The target is the Lsr2 protein from Micromonosporaceae, possibly a single domain of it.

Target sequence: MQRIVHINAAETLGEIPIPVHVTAEDEHFAVLAVVVHAAEEWPAGPVCRNERVPHPCRLHRWGREVLRRRGLSDARVEELAARTRADLSRRGARR

Starting nanobody, numbered sequentially along the chain: QVQLVESGGGLVQAGDSLRLSCAASGRYFLIMDMGWFRQAPGKERERVASIRYSGDSTDYADSVKGRFTISRDNAKRTLYLQMNTLKPEDTAVYYCAAGWGRYLEYWGQGTQVTVSS

Predicted starting complex, target first:
Amino acid sequence: MQRIVHINAAETLGEIPIPVHVTAEDEHFAVLAVVVHAAEEWPAGPVCRNERVPHPCRLHRWGREVLRRRGLSDARVEELAARTRADLSRRGARR
Amino acid sequence: QVQLVESGGGLVQAGDSLRLSCAASGRYFLIMDMGWFRQAPGKERERVASIRYSGDSTDYADSVKGRFTISRDNAKRTLYLQMNTLKPEDTAVYYCAAGWGRYLEYWGQGTQVTVSS
């Protein structure tokens, strides 16, 4: 039986799979996801900076769950995120 | 690890069209934003076009708006740049890049485009 797939990539992407075995590369992308898809404060509530949807967006949620499965506490995740934000600022990345 | 390989460059005349391709690999390609950049001799690298991983949002440098179109085919893991009405000032090495937002961590080795008058 052939399934008809209707793809609107922005609207139909489900939750992104969590790696069974979290590697250092997975952790790297997870920290970037947390930082890039951070909350931007608006009167109607926080909005994901990169996706312009209500925060937290799928990529932010994915990033935090990968880091949690890696064994990182919320406090440690915030430390890594802060270091990554500082590094991106030094490189001239837009924030 | 994401690997990016550009192709489709060459020598063409002003007014011609050319399509660049960028083959991408790696487990996170489908969730990465991508873009095309170019660098002419003696100049800084500049952004040409970018596209969100969703495919719904594109952005272009003013110098190429209306002439260039960025697109992606996630099933083929390929990024495209359709370049129409080429001008001598479009001569450059063109690079494919991938990442998130303005932070693009992965780069191809580039493909030369030369537009003669």

All structures and effects on binding described here come from computation, and none has been tested by experiment.

## Trial 1: R52S

The replacement R52S in the binder's CDR2 was predicted to be neutral. It exchanged a long, positively charged side chain for a short hydroxyl-bearing one. Neither version had a reliably modelled position on the target, so there were no contacts to compare. The starting design remained the parent, the best design so far and the basis for the next trial.

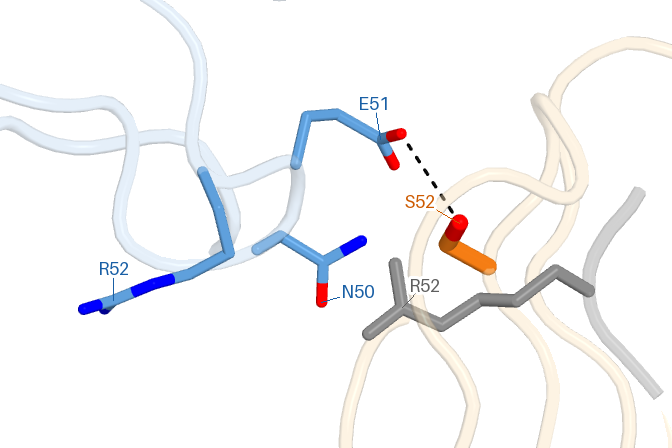
R52S in the binder beside target N50, E51 and R52, with the old side chain in gray, the new one in orange and target residues in blue. The close-ups each come from a single predicted structure, whose polar contacts are dashed; a bond that most other predictions lack is treated as absent in the text.

## Trial 2: Y103W

With Y103W in CDR3, the binder ranked about level with the parent. Tryptophan offers a broader aromatic surface than tyrosine, but the binder's placement stayed uncertain, and the replacement was not kept.

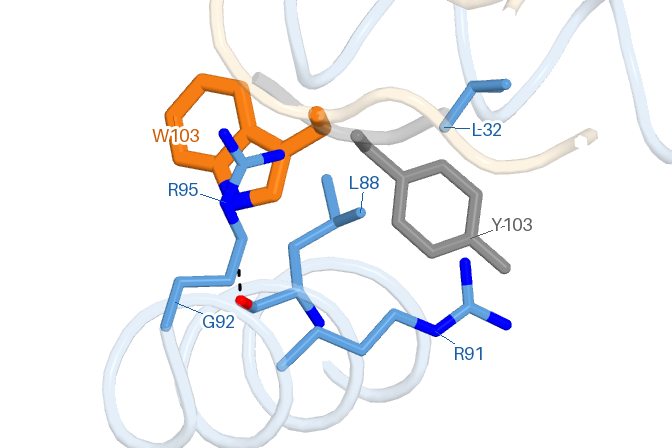
Y103W shown with target L32, L88, R91, G92 and R95.

## Trial 3: M32L/G101V

The pair M32L/G101V left the modelled interaction essentially unchanged. It put a branched side chain in place of a flexible methionine in CDR1 and restricted the backbone at a CDR3 glycine. No clear binding arrangement emerged, and both were dropped.

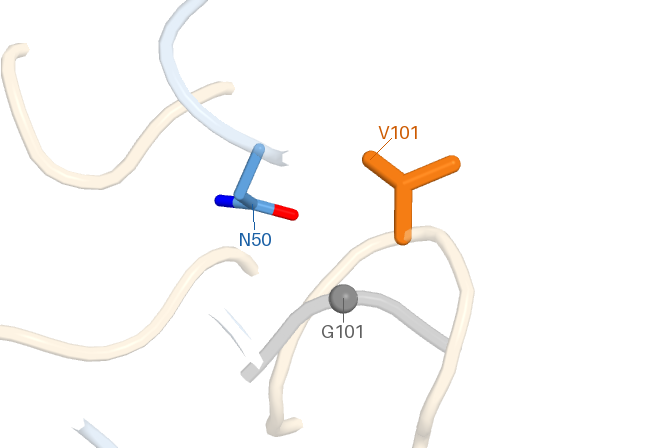
G101V shown with target N50.

## Trial 4: Y103N

Y103N was predicted neither to strengthen nor to weaken binding. A small polar amide in CDR3 left the complex as poorly defined as the larger tryptophan had, so the parent kept its tyrosine.

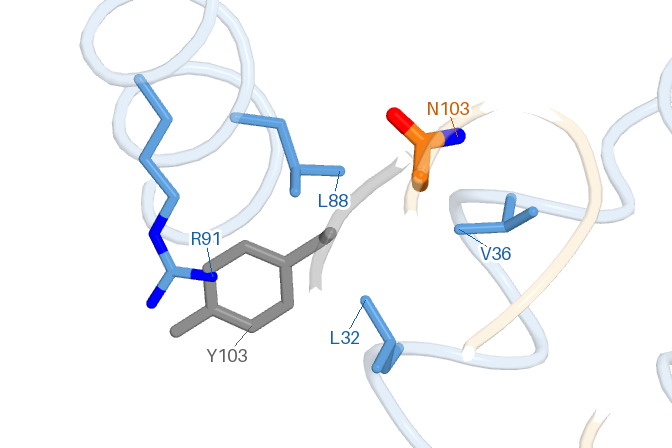
Y103N shown with target L32, V36, L88 and R91.

## Trial 5: R102Q

R102Q made no appreciable difference to the ranking. Glutamine removed a positive charge from CDR3 while retaining the ability to form hydrogen bonds, but neither residue could be assigned a partner on the target. The parent stood.

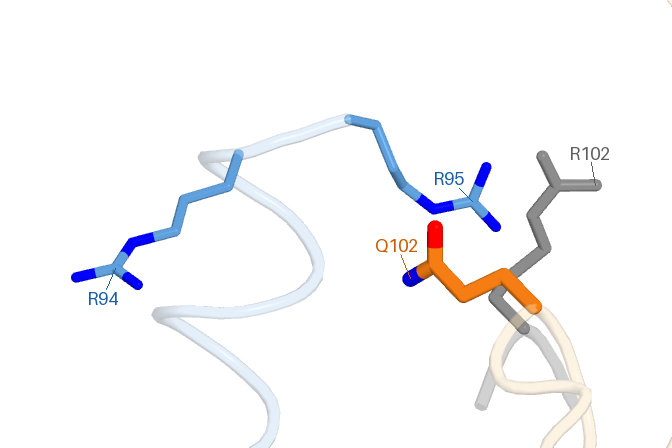
R102Q shown with target R94 and R95.

## Trial 6: R102K

The predicted effect of R102K was neutral. Lysine preserved the charge at this CDR3 position, with an amine in place of the flat guanidinium group. The binder's orientation remained unresolved, and arginine stayed.

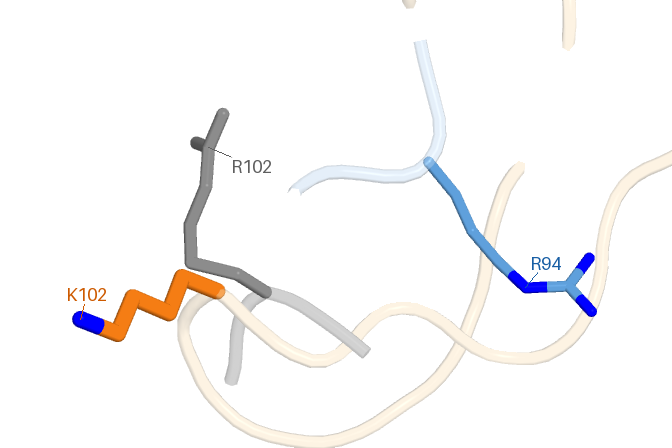
R102K shown with target R94.

## Trial 7: Y103M/Y106I

A design carrying Y103M/Y106I ranked alongside the parent. Two CDR3 aromatic rings gave way to nonaromatic hydrophobic side chains, and the pair was not retained. Without a dependable complex, the tie could not show whether those rings were dispensable.

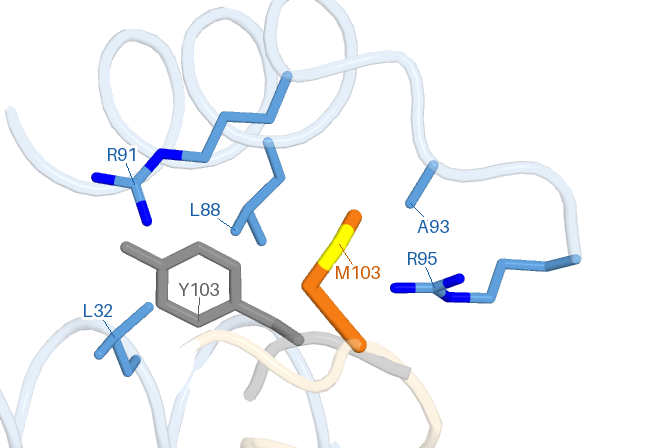
Y103M shown with target L32, L88, R91, A93 and R95.

## Trial 8: I31V

I31V in CDR1 was predicted to leave binding much as it was. Valine is one carbon smaller than isoleucine and shares its branching near the backbone. This modest trim did not settle the binder onto the target and was discarded.

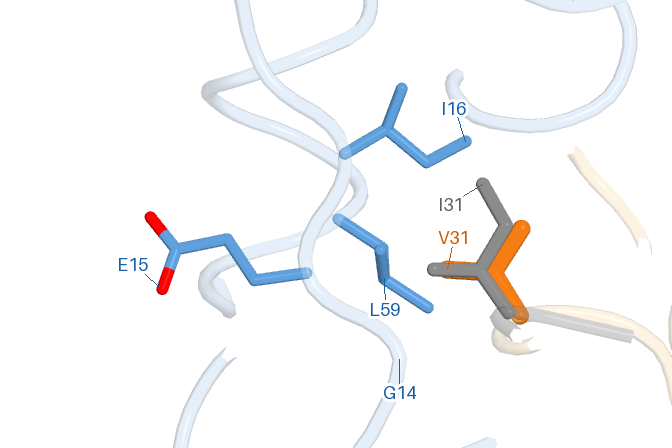
I31V shown with target G14, E15, I16 and L59.

## Trial 9: R27L/G101A

With R27L/G101A, the modelled interaction became neither stronger nor weaker. CDR1 traded a charge for a hydrophobic group, and CDR3 gained a methyl group. There were still no trustworthy contacts to interpret, and neither replacement was carried forward.

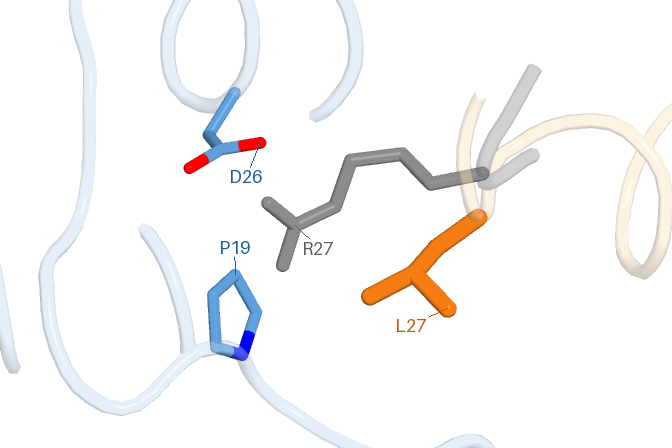
R27L shown with target P19 and D26.

## Trial 10: R102T

R102T ranked about the same as the parent. Threonine made this CDR3 side chain short and uncharged, yet the docking stayed as ambiguous as with glutamine or lysine. The parent was unchanged.

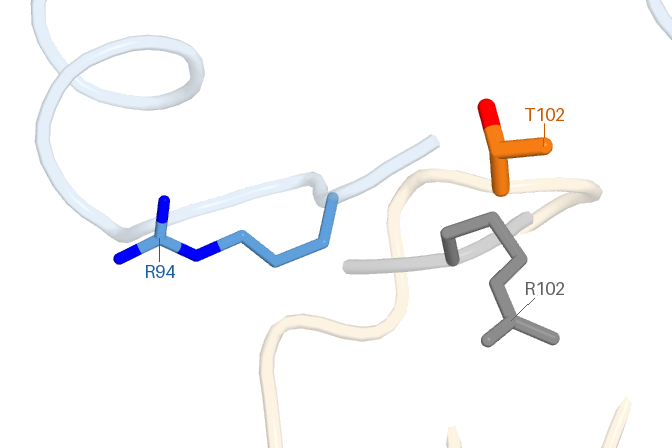
R102T shown with target R94.

## Trial 11: S54R

For S54R in CDR2, the prediction was neutral. Arginine can reach acidic groups well beyond the range of serine, but no salt bridge could be established in so uncertain a complex. Serine was retained.

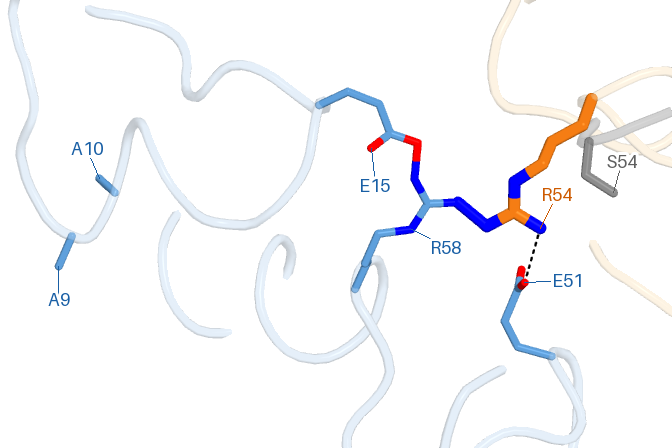
S54R shown with target A9, A10, E15, E51 and R58.

## Trial 12: M32V/G101F

M32V/G101F left the ranking about where it was. It shortened a hydrophobic side chain in CDR1 and added an aromatic ring to CDR3. Like the earlier pair at these positions, it yielded no well-defined interface and was set aside.

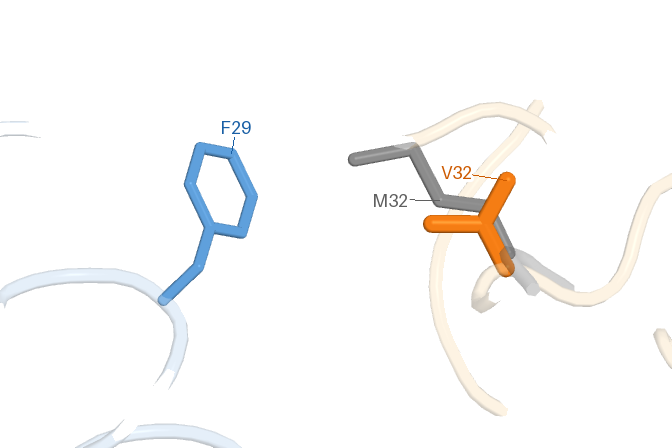
M32V shown with target F29.

## Trial 13: Y53D

Y53D was predicted to have no real effect on binding. A small, negatively charged residue took the place of a large aromatic one in CDR2, but the model still could not place the binder convincingly. The parent stayed the same.

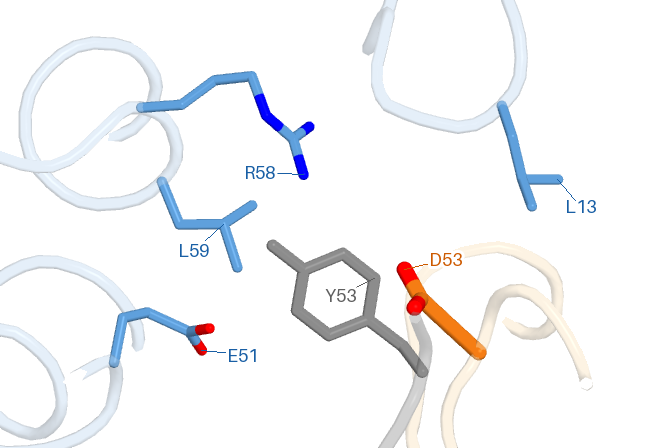
Y53D shown with target L13, E51, R58 and L59.

## Trial 14: R102Y

R102Y ranked neither higher nor lower than the parent and was not adopted. Charged, polar and now aromatic alternatives at this CDR3 position had all left the complex undefined, which suggested that this side chain was not the main obstacle.

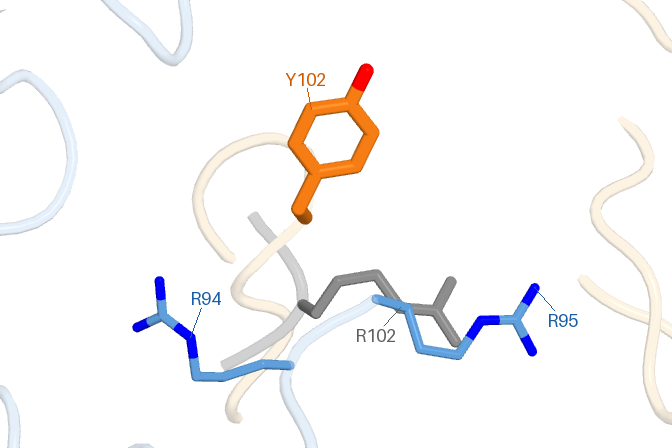
R102Y shown with target R94 and R95.

## Trial 15: W100F

W100F in CDR3 was predicted to strengthen binding. Whereas the tryptophan design had no reliable placement, F100 rested against target F29, L32, A33 and V36, a hydrophobic patch on a helix.

Phenylalanine is smaller than tryptophan and lacks its polar ring NH, so it may have fitted this nonpolar surface more readily. That is an inference, since there were no dependable W100 contacts for comparison. The W100F design became the parent.

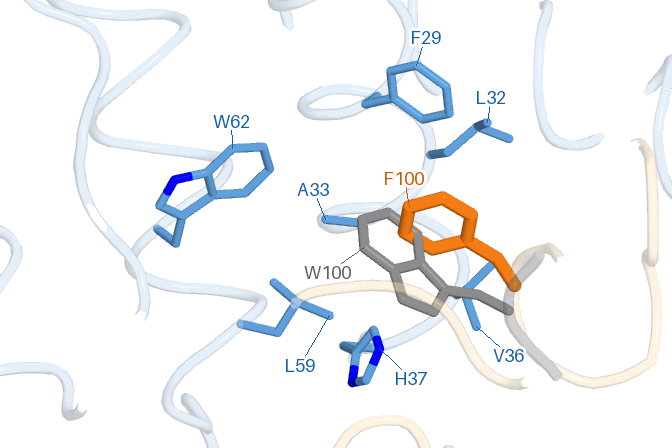
W100F shown with target F29, L32, A33, V36, H37, L59 and W62.

## Trial 16: Y53P

With Y53P in CDR2, the design ranked far higher than the parent. The binder's Y53 had formed a hydrogen bond to target E51 and lain against E51 and L59. P53 kept only the contact with the helical L59. Elsewhere, binder E105 gained a salt bridge to target R91, while binder D33 came close to target E51, a potentially repulsive pairing of negative charges.

The local contacts alone did not explain so large a gain. Proline restricts the backbone and may have held CDR2 in a shape that let the whole binder seat better, consistent with the new salt bridge in CDR3. The neutral Y53D had also removed the aromatic ring, but in a parent without a defined interface, so it could not separate the effect of size from that of rigidity. Y53P was carried forward with W100F.

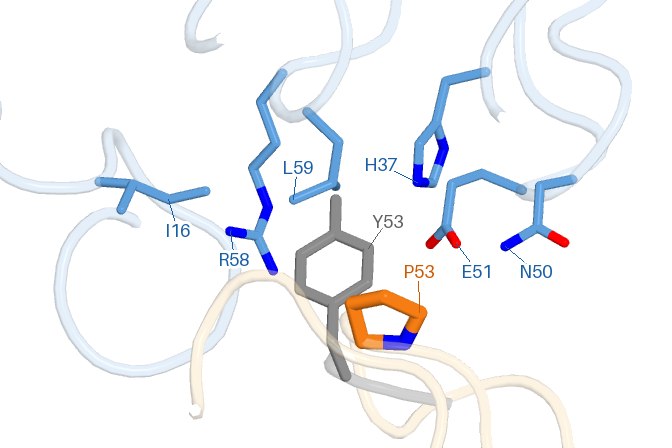
Y53P shown with target I16, H37, N50, E51, R58 and L59.

## Trial 17: R52S/Y103W

The combination R52S/Y103W was predicted to be beneficial. In CDR2, the binder's R52 had hydrogen-bonded to the backbone of target N50 and leaned against E51, whereas S52 hydrogen-bonded to E51 itself. In CDR3, Y103 had simply touched target L88. W103 lay against both L88 and R91 in that helix and made hydrogen bonds to the backbone of target L88 and G92.

The surroundings shifted too. Binder P53 gained contact with target H37, and the backbone of binder S54 formed a hydrogen bond to target E51. Binder D33 no longer sat near that glutamate, although binder D56 now did.

A short serine may have let CDR2 settle around E51, while tryptophan offered a wider surface and a ring NH suited to backbone carbonyls. Neither could be given the credit, because they were not tested separately in this parent. Each had been neutral in the starting design, which suggested that their value depended on an established interface, on each other, or both. The two were kept.

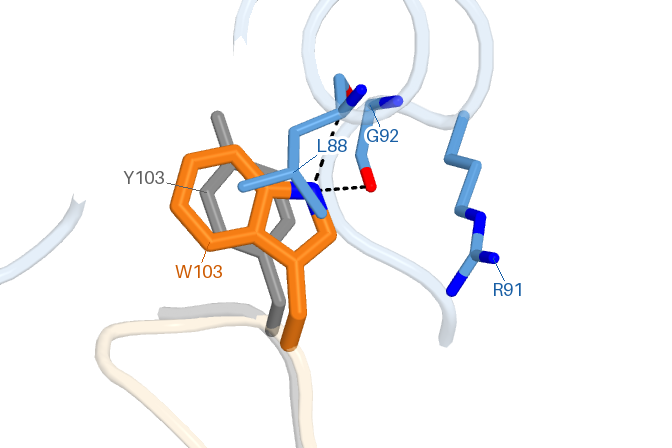
Y103W shown with target L88, R91 and G92.

## Trial 18: G55E

G55E in CDR2 left the modelled interaction about as strong as before. Neither glycine nor glutamate made a persistent contact with the target. Elsewhere, binder L30 met target I16 and binder W107 met target R95, but binder D33 again approached the like-charged target E51. These shifts may have offset one another, or simply mattered little. The replacement was not kept.

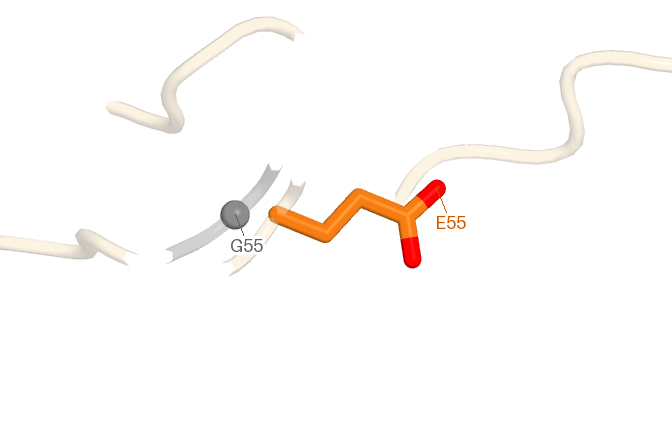
G55E, with no target residue close enough to be drawn.

## Trial 19: D56A

The design with D56A in CDR2 ranked better than the parent. The binder's D56 had rested against target V53 while holding its negative charge close to target E51. A56 only grazed these two loop residues. The likeliest explanation was relief of charge repulsion, which apparently outweighed the reduced contact. D56A was retained.

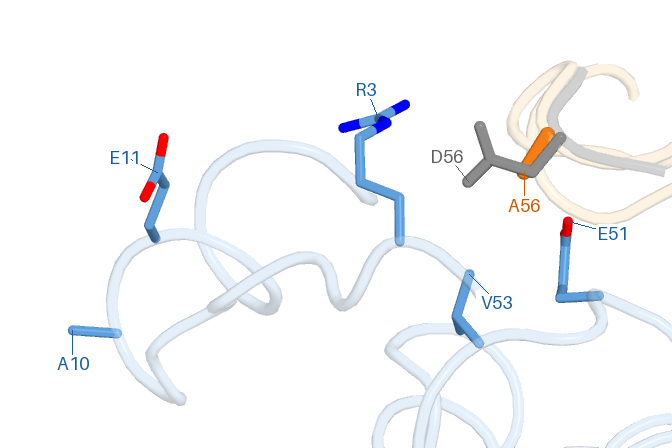
D56A shown with target R3, A10, E11, E51 and V53.

## The best design and what the target favors

The best design carried R52S/Y53P/D56A/W100F/Y103W. It ranked far higher than the starting nanobody and had a confidently predicted interface.

Final sequence: QVQLVESGGGLVQAGDSLRLSCAASGRYFLIMDMGWFRQAPGKERERVASISPSGASTDYADSVKGRFTISRDNAKRTLYLQMNTLKPEDTAVYYCAAGFGRWLEYWGQGTQVTVSS

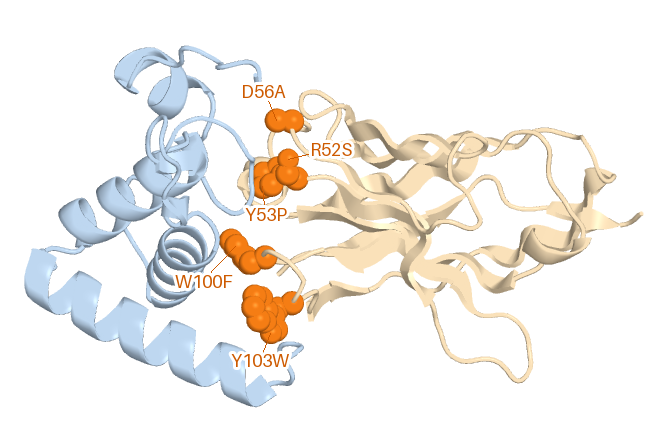
The whole final complex, with the target in pale blue, the binder in pale orange and the side chains that differ from the start as orange spheres.

The predictions favor hydrophobic coverage of the target's F29, L32, A33 and V36, with phenylalanine preferred to tryptophan at binder position 100. In the final model, binder Y28, I31, M32 and Y106 also gathered around target F29, and I31 reached target L59 and W62. At the edge of this patch, binder Y28 hydrogen-bonded to target E25 and D26, and binder R27 formed a salt bridge with D26. These supporting residues were not varied once the interface was defined, so their importance rests on contacts alone.

Around the target's N50–E51 loop, the predictions favor a compact CDR2 with uncharged hydrogen-bond donors. Proline at binder position 53, against target H37 and L59, gave the largest predicted gain. Serines at binder positions 52 and 54 bonded to target E51, and binder D33 bonded to target N50. The clearest thing to avoid is a negative charge crowding E51, as at binder position 56, where alanine was preferred.

Near the target's C-terminus, the modelled interface favors an acidic residue at binder position 105 to pair with target R91. It also accommodates tryptophan at binder position 103, which in the final model lay against target L88 and A93 and hydrogen-bonded to the L88 backbone. The predicted benefit of that tryptophan appeared only together with S52, in a binder that already carried F100 and P53.